Student: The target is a glutaredoxin from Saprolegniaceae, with this sequence: MSVYQRIQREIDTHTVMLYIKGTREAPEAGFSSQVVAVFRTLDVDFGVANLLECAELRQAIKDFSNWPTIPQIFIRGKFLGGSDTLLEMYKSGELERILGLSP

The starting nanobody, numbered sequentially along its chain, is: QVQLQESGGGLVQAGGSLRLSCAASGNFSGAYFYGWYRQAPGKEREFVAGISDAFTLYADSVKGRFTISRDNAKNTVYLQMNSLKPEDTAVYYCAALSSRPGKEYWGQGTQVTVSS

Structure prediction before any mutation:
């Protein structure tokens, strides 16, 4: 199975899939931990791929999404963006709307 | 370039309160999120609280006890820590996250020690 097939499977099997530095339980402080904090605040289940464990995956996710930085967020199989995009969507209420959390 | 300086740490009895300050200096453009993180001995640095221009975020372990706030005129971020517990003992770090360039700026840390 190619690394791209792995990515496709991960984003298809988790409503929220995160490509970050660190684990779900111990995200690297900074951008990765900020992203995790948003989804923990929303009390949403999420998958994590720890890019510190696999340099091939770290490069592949950038090529897959055509996005140059980490972290990367996927929702319902679609690339959402990086940390600043996530915060803008959270600020506007759009994140809660696409996750089905707002009335 | 952003420089961050924490202050307000110290020794406090369990149940007590402390207020941490993080003074930011230098070019503030591009920073969109300020956070407090902490690191206890032998543990990884963990998220405590964060603030943007529109919202705040809190770790579950501190929600309801800690309050982050910002004074834009003073370019300072605060962490009010109430109902302190021994498990809150750590070095507390202030961070600023910038989207342009995608950089993290960190302070040197301030020690908080909560005695039982």
């Amino acid at each position: 199975m190619s690394v791209y097939q792995r990515i496709q499977r991960e984003i298809d099997t988790h409503t929220v899939m995160l490509y970050i530095k660190g684990t779900r339980e111990a995200p690297e402080a900074g951008f990765s931990s900020q992203v995790v904090a948003v989804f923990r605040t929303l009390d949403v289940d999420f998958g994590v791929a720890n890019l510190l464990e696999c340099a091939e995956l770290r490069q592949a996710i950038k090529d897959f999404s055509n996005w140059p930085t980490i972290p990367q967020i996927f929702i319902r199989g679609k690339f959402l963006g990086g940390s600043d995009t996530l915060l803008e969507m959270y600020k506007s209420g759009e994140l809660e709307r696409i996750l089905g959390l707002s009335p | 370039q952003v420089q961050l300086q924490e202050s307000g740490g110290g020794l406090v009895q369990a149940g007590g309160s402390l207020r941490l300050s993080c003074a930011a200096s230098g070019n503030f453009s591009g920073a969109y999120f300020y956070g407090w993180y902490r690191q206890a001995p032998g543990k990884e640095r963990e998220f405590v609280a964060g603030i943007s221009d529109a919202f705040t975020l809190y770790a579950d372990s501190v929600k309801g006890r800690f309050t982050i706030s910002r004074d834009n005129a003073k370019n300072t971020v605060y962490l009010q820590m109430n109902s302190l517990k021994p498990e809150d003992t750590a070095v507390y770090y202030c961070a600023a996250l910038s989207s342009r360039p995608g950089k993290e700026y960190w302070g040197q840390g301030t020690q908080v020690t909560v005695s039982s």

Tutor: Everything said here about structures and binding comes from computed predictions, not measurements.

Student: In the binder, A54 in CDR2 rests against target K91, and L97 in CDR3 against target G30, F31 and Q34. Is A54->P + L97->K predicted to bind less well than the starting design?

Tutor: Yes, far less well in the model, with no reliable pose. Lysine may put a charge where a greasy side chain fits, and proline may strain CDR2, but the two effects can't be separated.

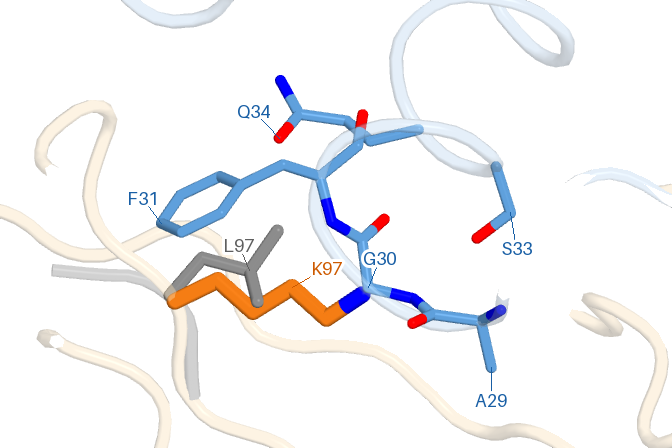
L97->K overlaid on the earlier pose near target G30, F31 and Q34, with the old side chain gray, the new one orange and the target's residues blue. Only one of the repeated predictions is pictured each time, with dashes for its possible hydrogen bonds; the text goes by what most predictions agree on, which may be fewer bonds.

Student: S98 in CDR3 only grazes target F31. Is S98->D expected to keep, gain or lose binding?

Tutor: It is expected to gain, and becomes the template, our best design so far. Aspartate still only grazes F31, and binder F55 loses touch with target L87, so the contacts don't explain the gain.

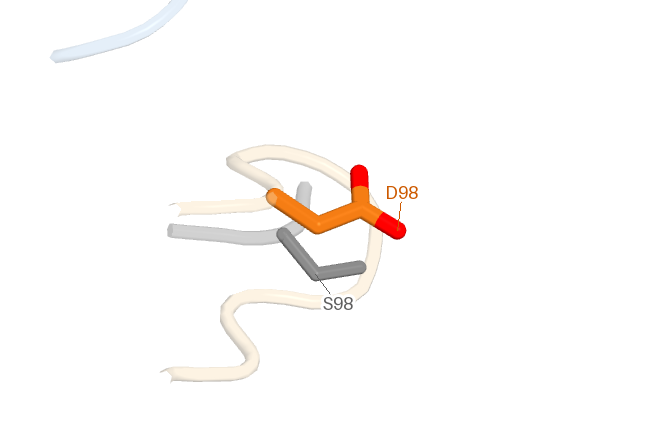
S98->D, with no target residue close enough to draw.

Student: G102, also in CDR3, just brushes target F31. Is G102->Q worth synthesizing for tighter binding?

Tutor: Likely so: predicted binding improves, and the template now carries it. Glutamine lies against target F31 and T69 and hydrogen-bonds to the backbone of I70, while binder F55 regains L87. The side chain probably reaches surface that glycine can't.

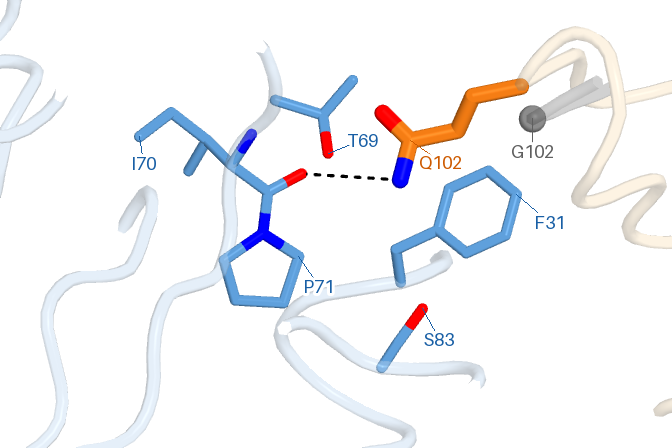
G102->Q beside target F31, T69, I70, P71 and S83.

Student: R100 in CDR3 has no lasting contact with the target. In what direction, if any, would R100->K move binding?

Tutor: Predicted binding stays about where it is, so we keep arginine. Lysine retains the positive charge and finds no stable partner either.

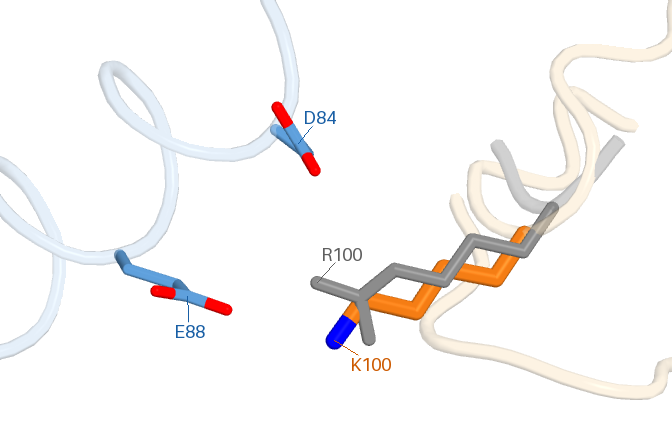
R100->K near target D84 and E88.

Student: L57 in CDR2 sits against target T41 and Y90. Is L57->H predicted to bind less well than the template?

Tutor: Yes, far less well in the prediction. Histidine meets target A37 and R40 and hydrogen-bonds to T41, but leaves Y90. Binder F55 also loses K91, though binder Y32 gains contacts. A hydrogen bond seems a poor trade for leucine's nonpolar fit.

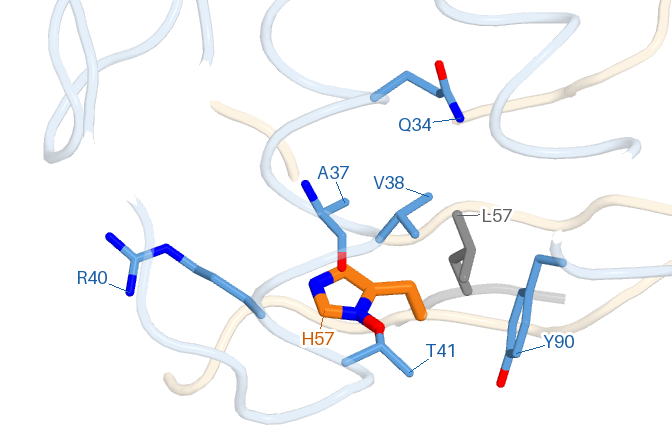
L57->H among target A37, R40, T41 and Y90.

Student: F55 in CDR2 covers target L87, Y90 and K91, while K103 in CDR3 skims target F31. Should I expect F55->Q + K103->W to keep, gain or lose binding?

Tutor: Expect a large loss. Glutamine keeps Y90 and K91 but not L87, binder A54 slips off K91, and tryptophan still only skims F31. Losing the phenyl ring is a plausible cause, though it isn't isolated here.

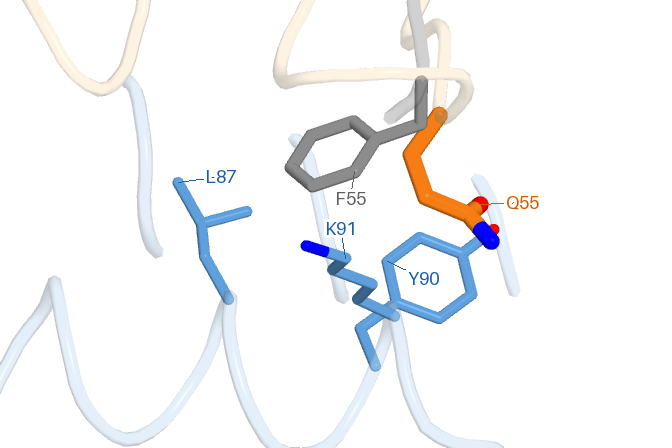
F55->Q beside target L87, Y90 and K91.

Student: Binder F33 in CDR1 touches target Q34 and L87, and S99 in CDR3 touches target D84. Is F33->T + S99->L worth making?

Tutor: Yes, it is predicted to bind better and becomes the template. Threonine stays against Q34 and adds a hydrogen bond to it, while leucine spans target F31, D84 and L87. Binder Y37 gains target G30 and binder R100 reaches D84, though Q102 leaves T69. Either mutation, or both, could be responsible.

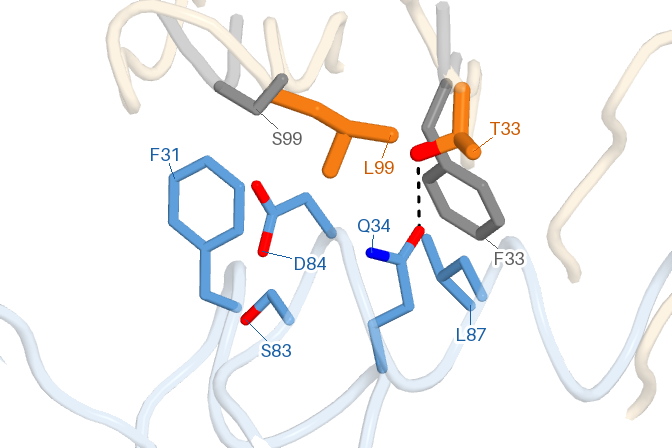
F33->T + S99->L with target F31, Q34, S83, D84 and L87.

Student: With binder T33 bonded to target Q34, and F55 on target L87, Y90 and K91, which way would T33->A + F55->V move binding?

Tutor: Sharply downward, by prediction. Alanine has no hydroxyl to offer and hardly reaches Q34, and valine misses L87. Binder L99 also loses L87, and R100 its salt bridge to target D84. New hydrogen bonds from binder Q102 and E104 apparently don't compensate.

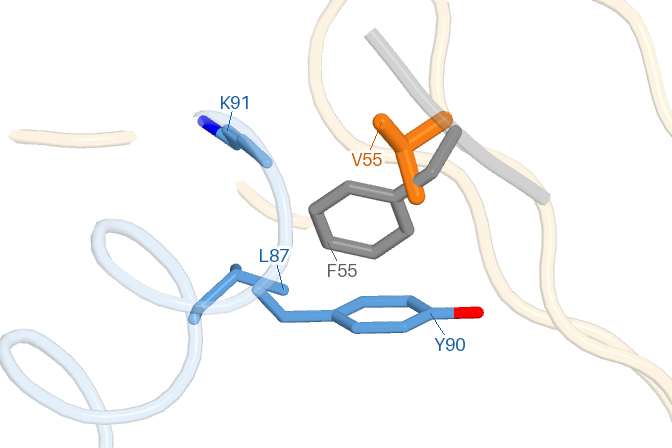
F55->V beside target L87, Y90 and K91.

Student: In this template, L57 nestles against target A37, V38, T41 and Y90. Is L57->H modelled to bind less well here?

Tutor: Yes, the prediction is again far worse, this time without a dependable pose. A polar ring probably suits this largely nonpolar patch poorly in either background.

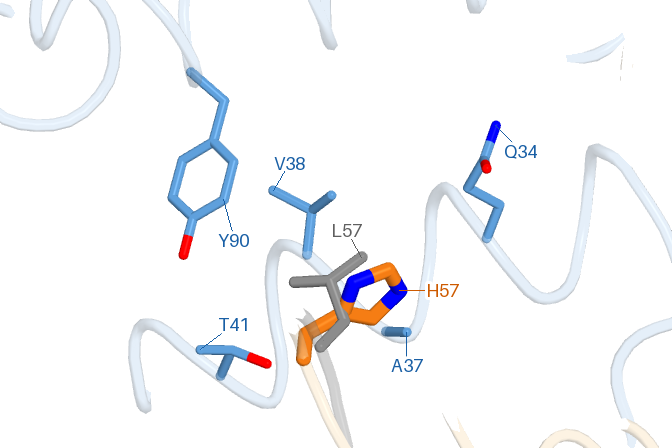
L57->H overlaid on the earlier pose near target A37, V38, T41 and Y90.

Student: L97 lies on target G30, F31 and Q34. Is L97->I expected to keep, gain or lose binding?

Tutor: It is expected to lose a great deal, although isoleucine touches the same residues. Binder Y37 loses its hydrogen bond to the G30 backbone, and T33 and R100 lose packing, while binder D60 and K63 pick up target R40. Branching closer to the backbone may shift how the whole binder sits.

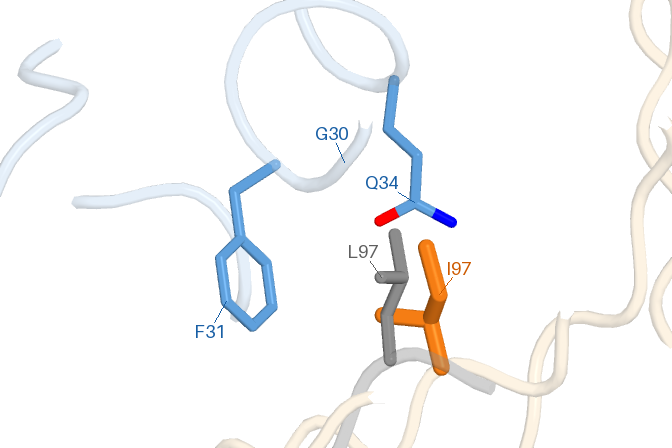
L97->I against target G30, F31 and Q34.

Student: Next to L57, with its hold on target A37, V38, T41 and Y90, binder Y58 only brushes T41. Is L57->R + Y58->N worth synthesizing?

Tutor: No, it is predicted to bind far worse, and no convincing pose emerges. I suspect the charge on leucine's patch, but this pair alone can't establish that.

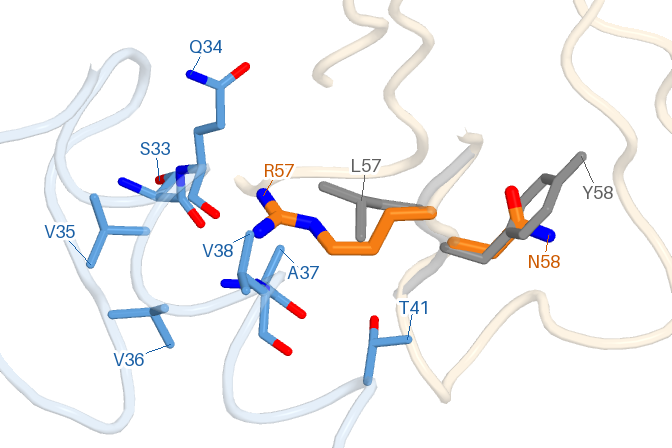
L57->R + Y58->N overlaid on the earlier pose near target A37, V38 and T41.

Student: Where would F55->V alone move binding, given the ring's contacts with target L87, Y90 and K91?

Tutor: Downward, in the model. Valine keeps Y90 and K91 but seems too short for L87, and binder A54 loses K91. The drop is smaller than with T33->A included, which suggests that the threonine contributes.

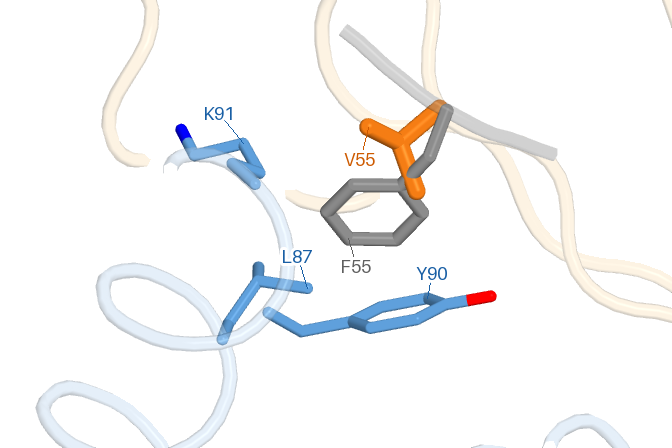
F55->V with target L87, Y90 and K91.

Student: Is L57->R alone, replacing the leucine on target A37, V38, T41 and Y90, expected to bind less well than the template?

Tutor: Yes, it is predicted to be far worse, with no trustworthy pose, so the loss doesn't need Y58->N. Arginine is probably too long and polar for this site, and nearby target R40 may repel it.

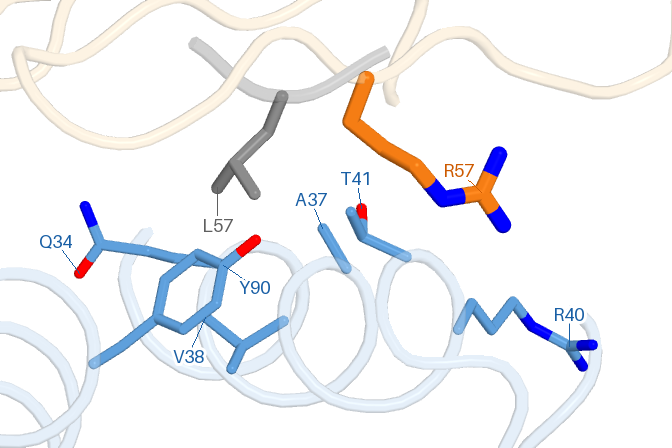
L57->R near target A37, V38, R40, T41 and Y90.

Student: And Y58, which hardly meets target T41: is Y58->D expected to keep, gain or lose binding?

Tutor: It is expected to keep it, and the template stays as it is. Aspartate makes no consistent target contact. Tyrosine offered little to begin with, which may be why such a different side chain is tolerated.

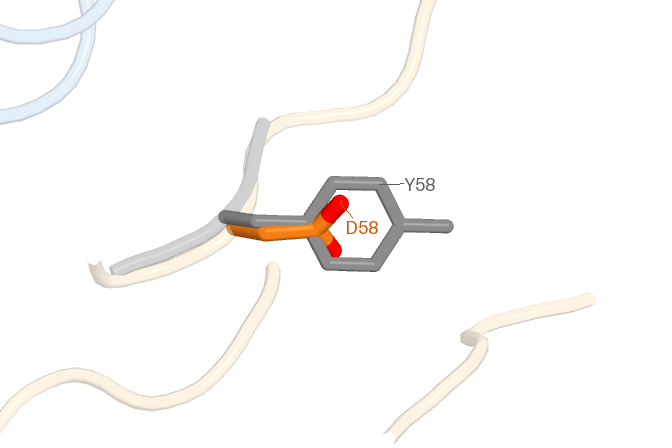
Y58->D, with no target residue within drawing range.

Student: Q102 leans on target F31 and hydrogen-bonds to the I70 backbone. Is Q102->Y worth making?

Tutor: No, it is predicted to bind worse. Tyrosine keeps both interactions and adds contact with target T69 and a hydrogen bond to S83. However, binder L99 comes off target L87, and R100 no longer rests on D84. The bulky ring may gain its contacts at the expense of the rest of CDR3.

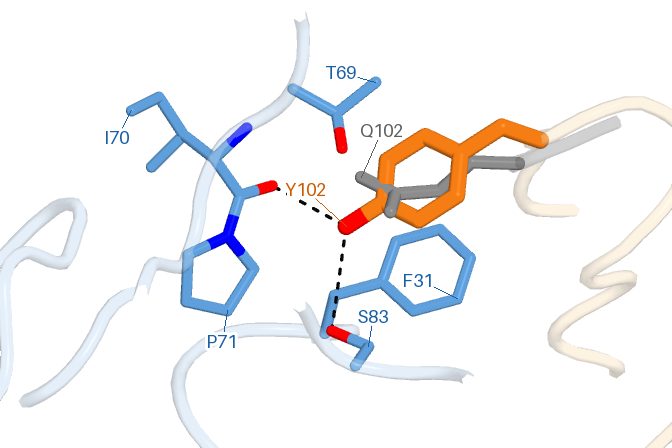
Q102->Y among target F31, T69, I70, P71 and S83.

Student: Back at F55, on target L87, Y90 and K91, in what direction would F55->M move binding?

Tutor: The computed direction is down. Methionine holds Y90 and K91 but misses L87, while binder A54 and R100 lose packing. Being hydrophobic seems insufficient here, and the ring's broad, flat shape probably matters.

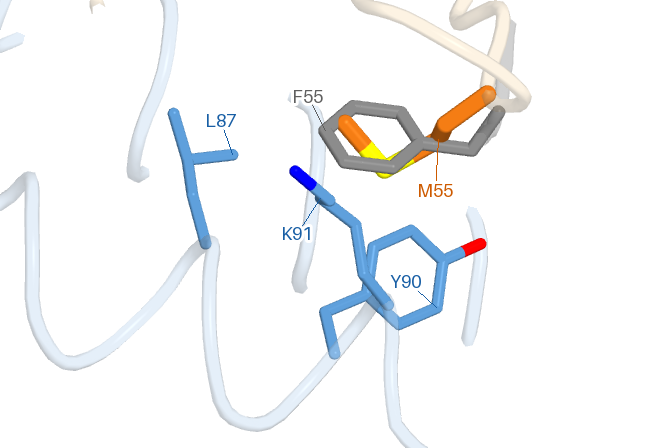
F55->M beside target L87, Y90 and K91.

Student: F55->L + Q102->R replaces both that ring and the glutamine on target F31 and I70. Is it predicted to bind less well than the template?

Tutor: Yes, by a wide predicted margin. Leucine also misses L87. Arginine keeps glutamine's contacts and adds target T69, but binder L97, L99 and R100 lose packing on Q34, L87 and D84, respectively. This echoes the single mutations at both positions, though I can't divide the blame.

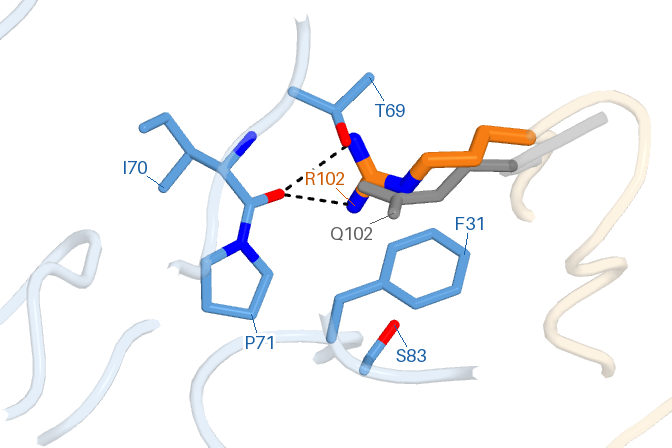
Q102->R among target F31, T69, I70, P71 and S83.

Student: What is expected of L97->G, at the leucine touching target G30, F31 and Q34: keeping, gaining or losing binding?

Tutor: A heavy loss is expected, and the model settles on no pose. Removing the side chain presumably leaves a gap in the interface and loosens CDR3.

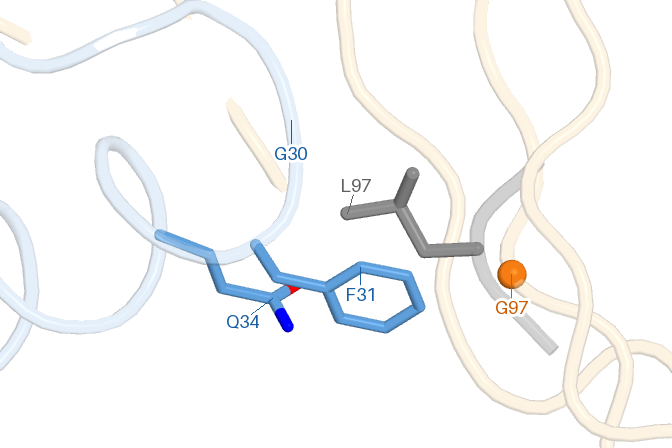
L97->G overlaid on the earlier pose near target G30, F31 and Q34.

Student: A54 touches target K91, and L99 touches target F31, D84 and L87. Is A54->G + L99->S worth synthesizing for tighter binding?

Tutor: Probably not, since predicted binding looks unchanged, and the template stands. Glycine lets go of K91 and serine keeps only D84, while binder Q102 regains target T69 and R100 loses packing on D84. Unless the mutations offset each other, neither side chain is essential, which hints that F33->T mattered more in the earlier pair.

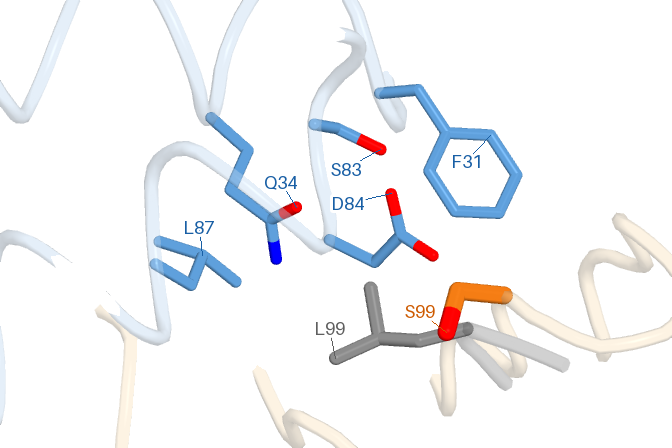
L99->S near target F31, Q34, S83, D84 and L87.

Student: Which design comes out best overall?

Tutor: The one carrying F33->T + S98->D + S99->L + G102->Q. It is predicted to bind far better than the start, with a confidently modelled interface. Its sequence is: QVQLQESGGGLVQAGGSLRLSCAASGNFSGAYTYGWYRQAPGKEREFVAGISDAFTLYADSVKGRFTISRDNAKNTVYLQMNSLKPEDTAVYYCAALDLRPQKEYWGQGTQVTVSS

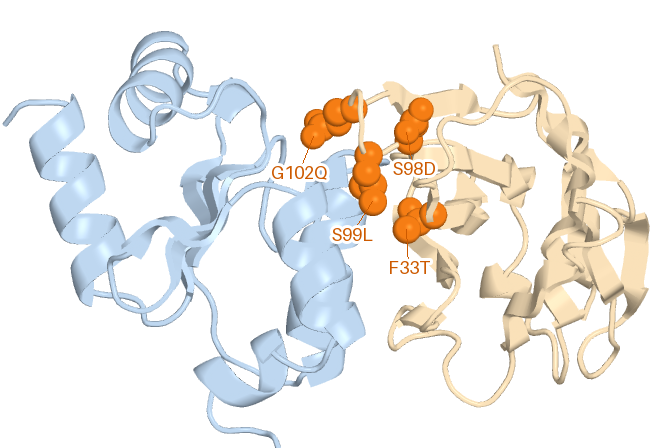
The whole final complex, with the target pale blue, the binder pale orange and the side chains that differ from the start as orange spheres.

Student: What does this target want from a binder?

Tutor: The predictions favor well-fitted hydrophobic side chains at three binder positions: phenylalanine at 55 across target L87, Y90 and K91, leucine at 57 on A37, V38, T41 and Y90, and leucine at 97 on G30, F31 and Q34.

Around these, they favor glutamine at 102 bonding to the target's I70 backbone, probably threonine at 33 bonding to Q34, and aspartate at 98, for reasons the contacts don't reveal. Binder D53 and R100 form salt bridges with target K91 and D84, and framework Y37, R45 and W106 gather at target A29, though the value of these contacts isn't isolated. Positions 58, 54 and 99 look more forgiving.

The predictions argue against polar or charged residues at 57, giving up the ring at 55, a bulky aromatic at 102, and removing or even rebranching the leucine at 97. They also discourage adding a local contact when it costs packing elsewhere.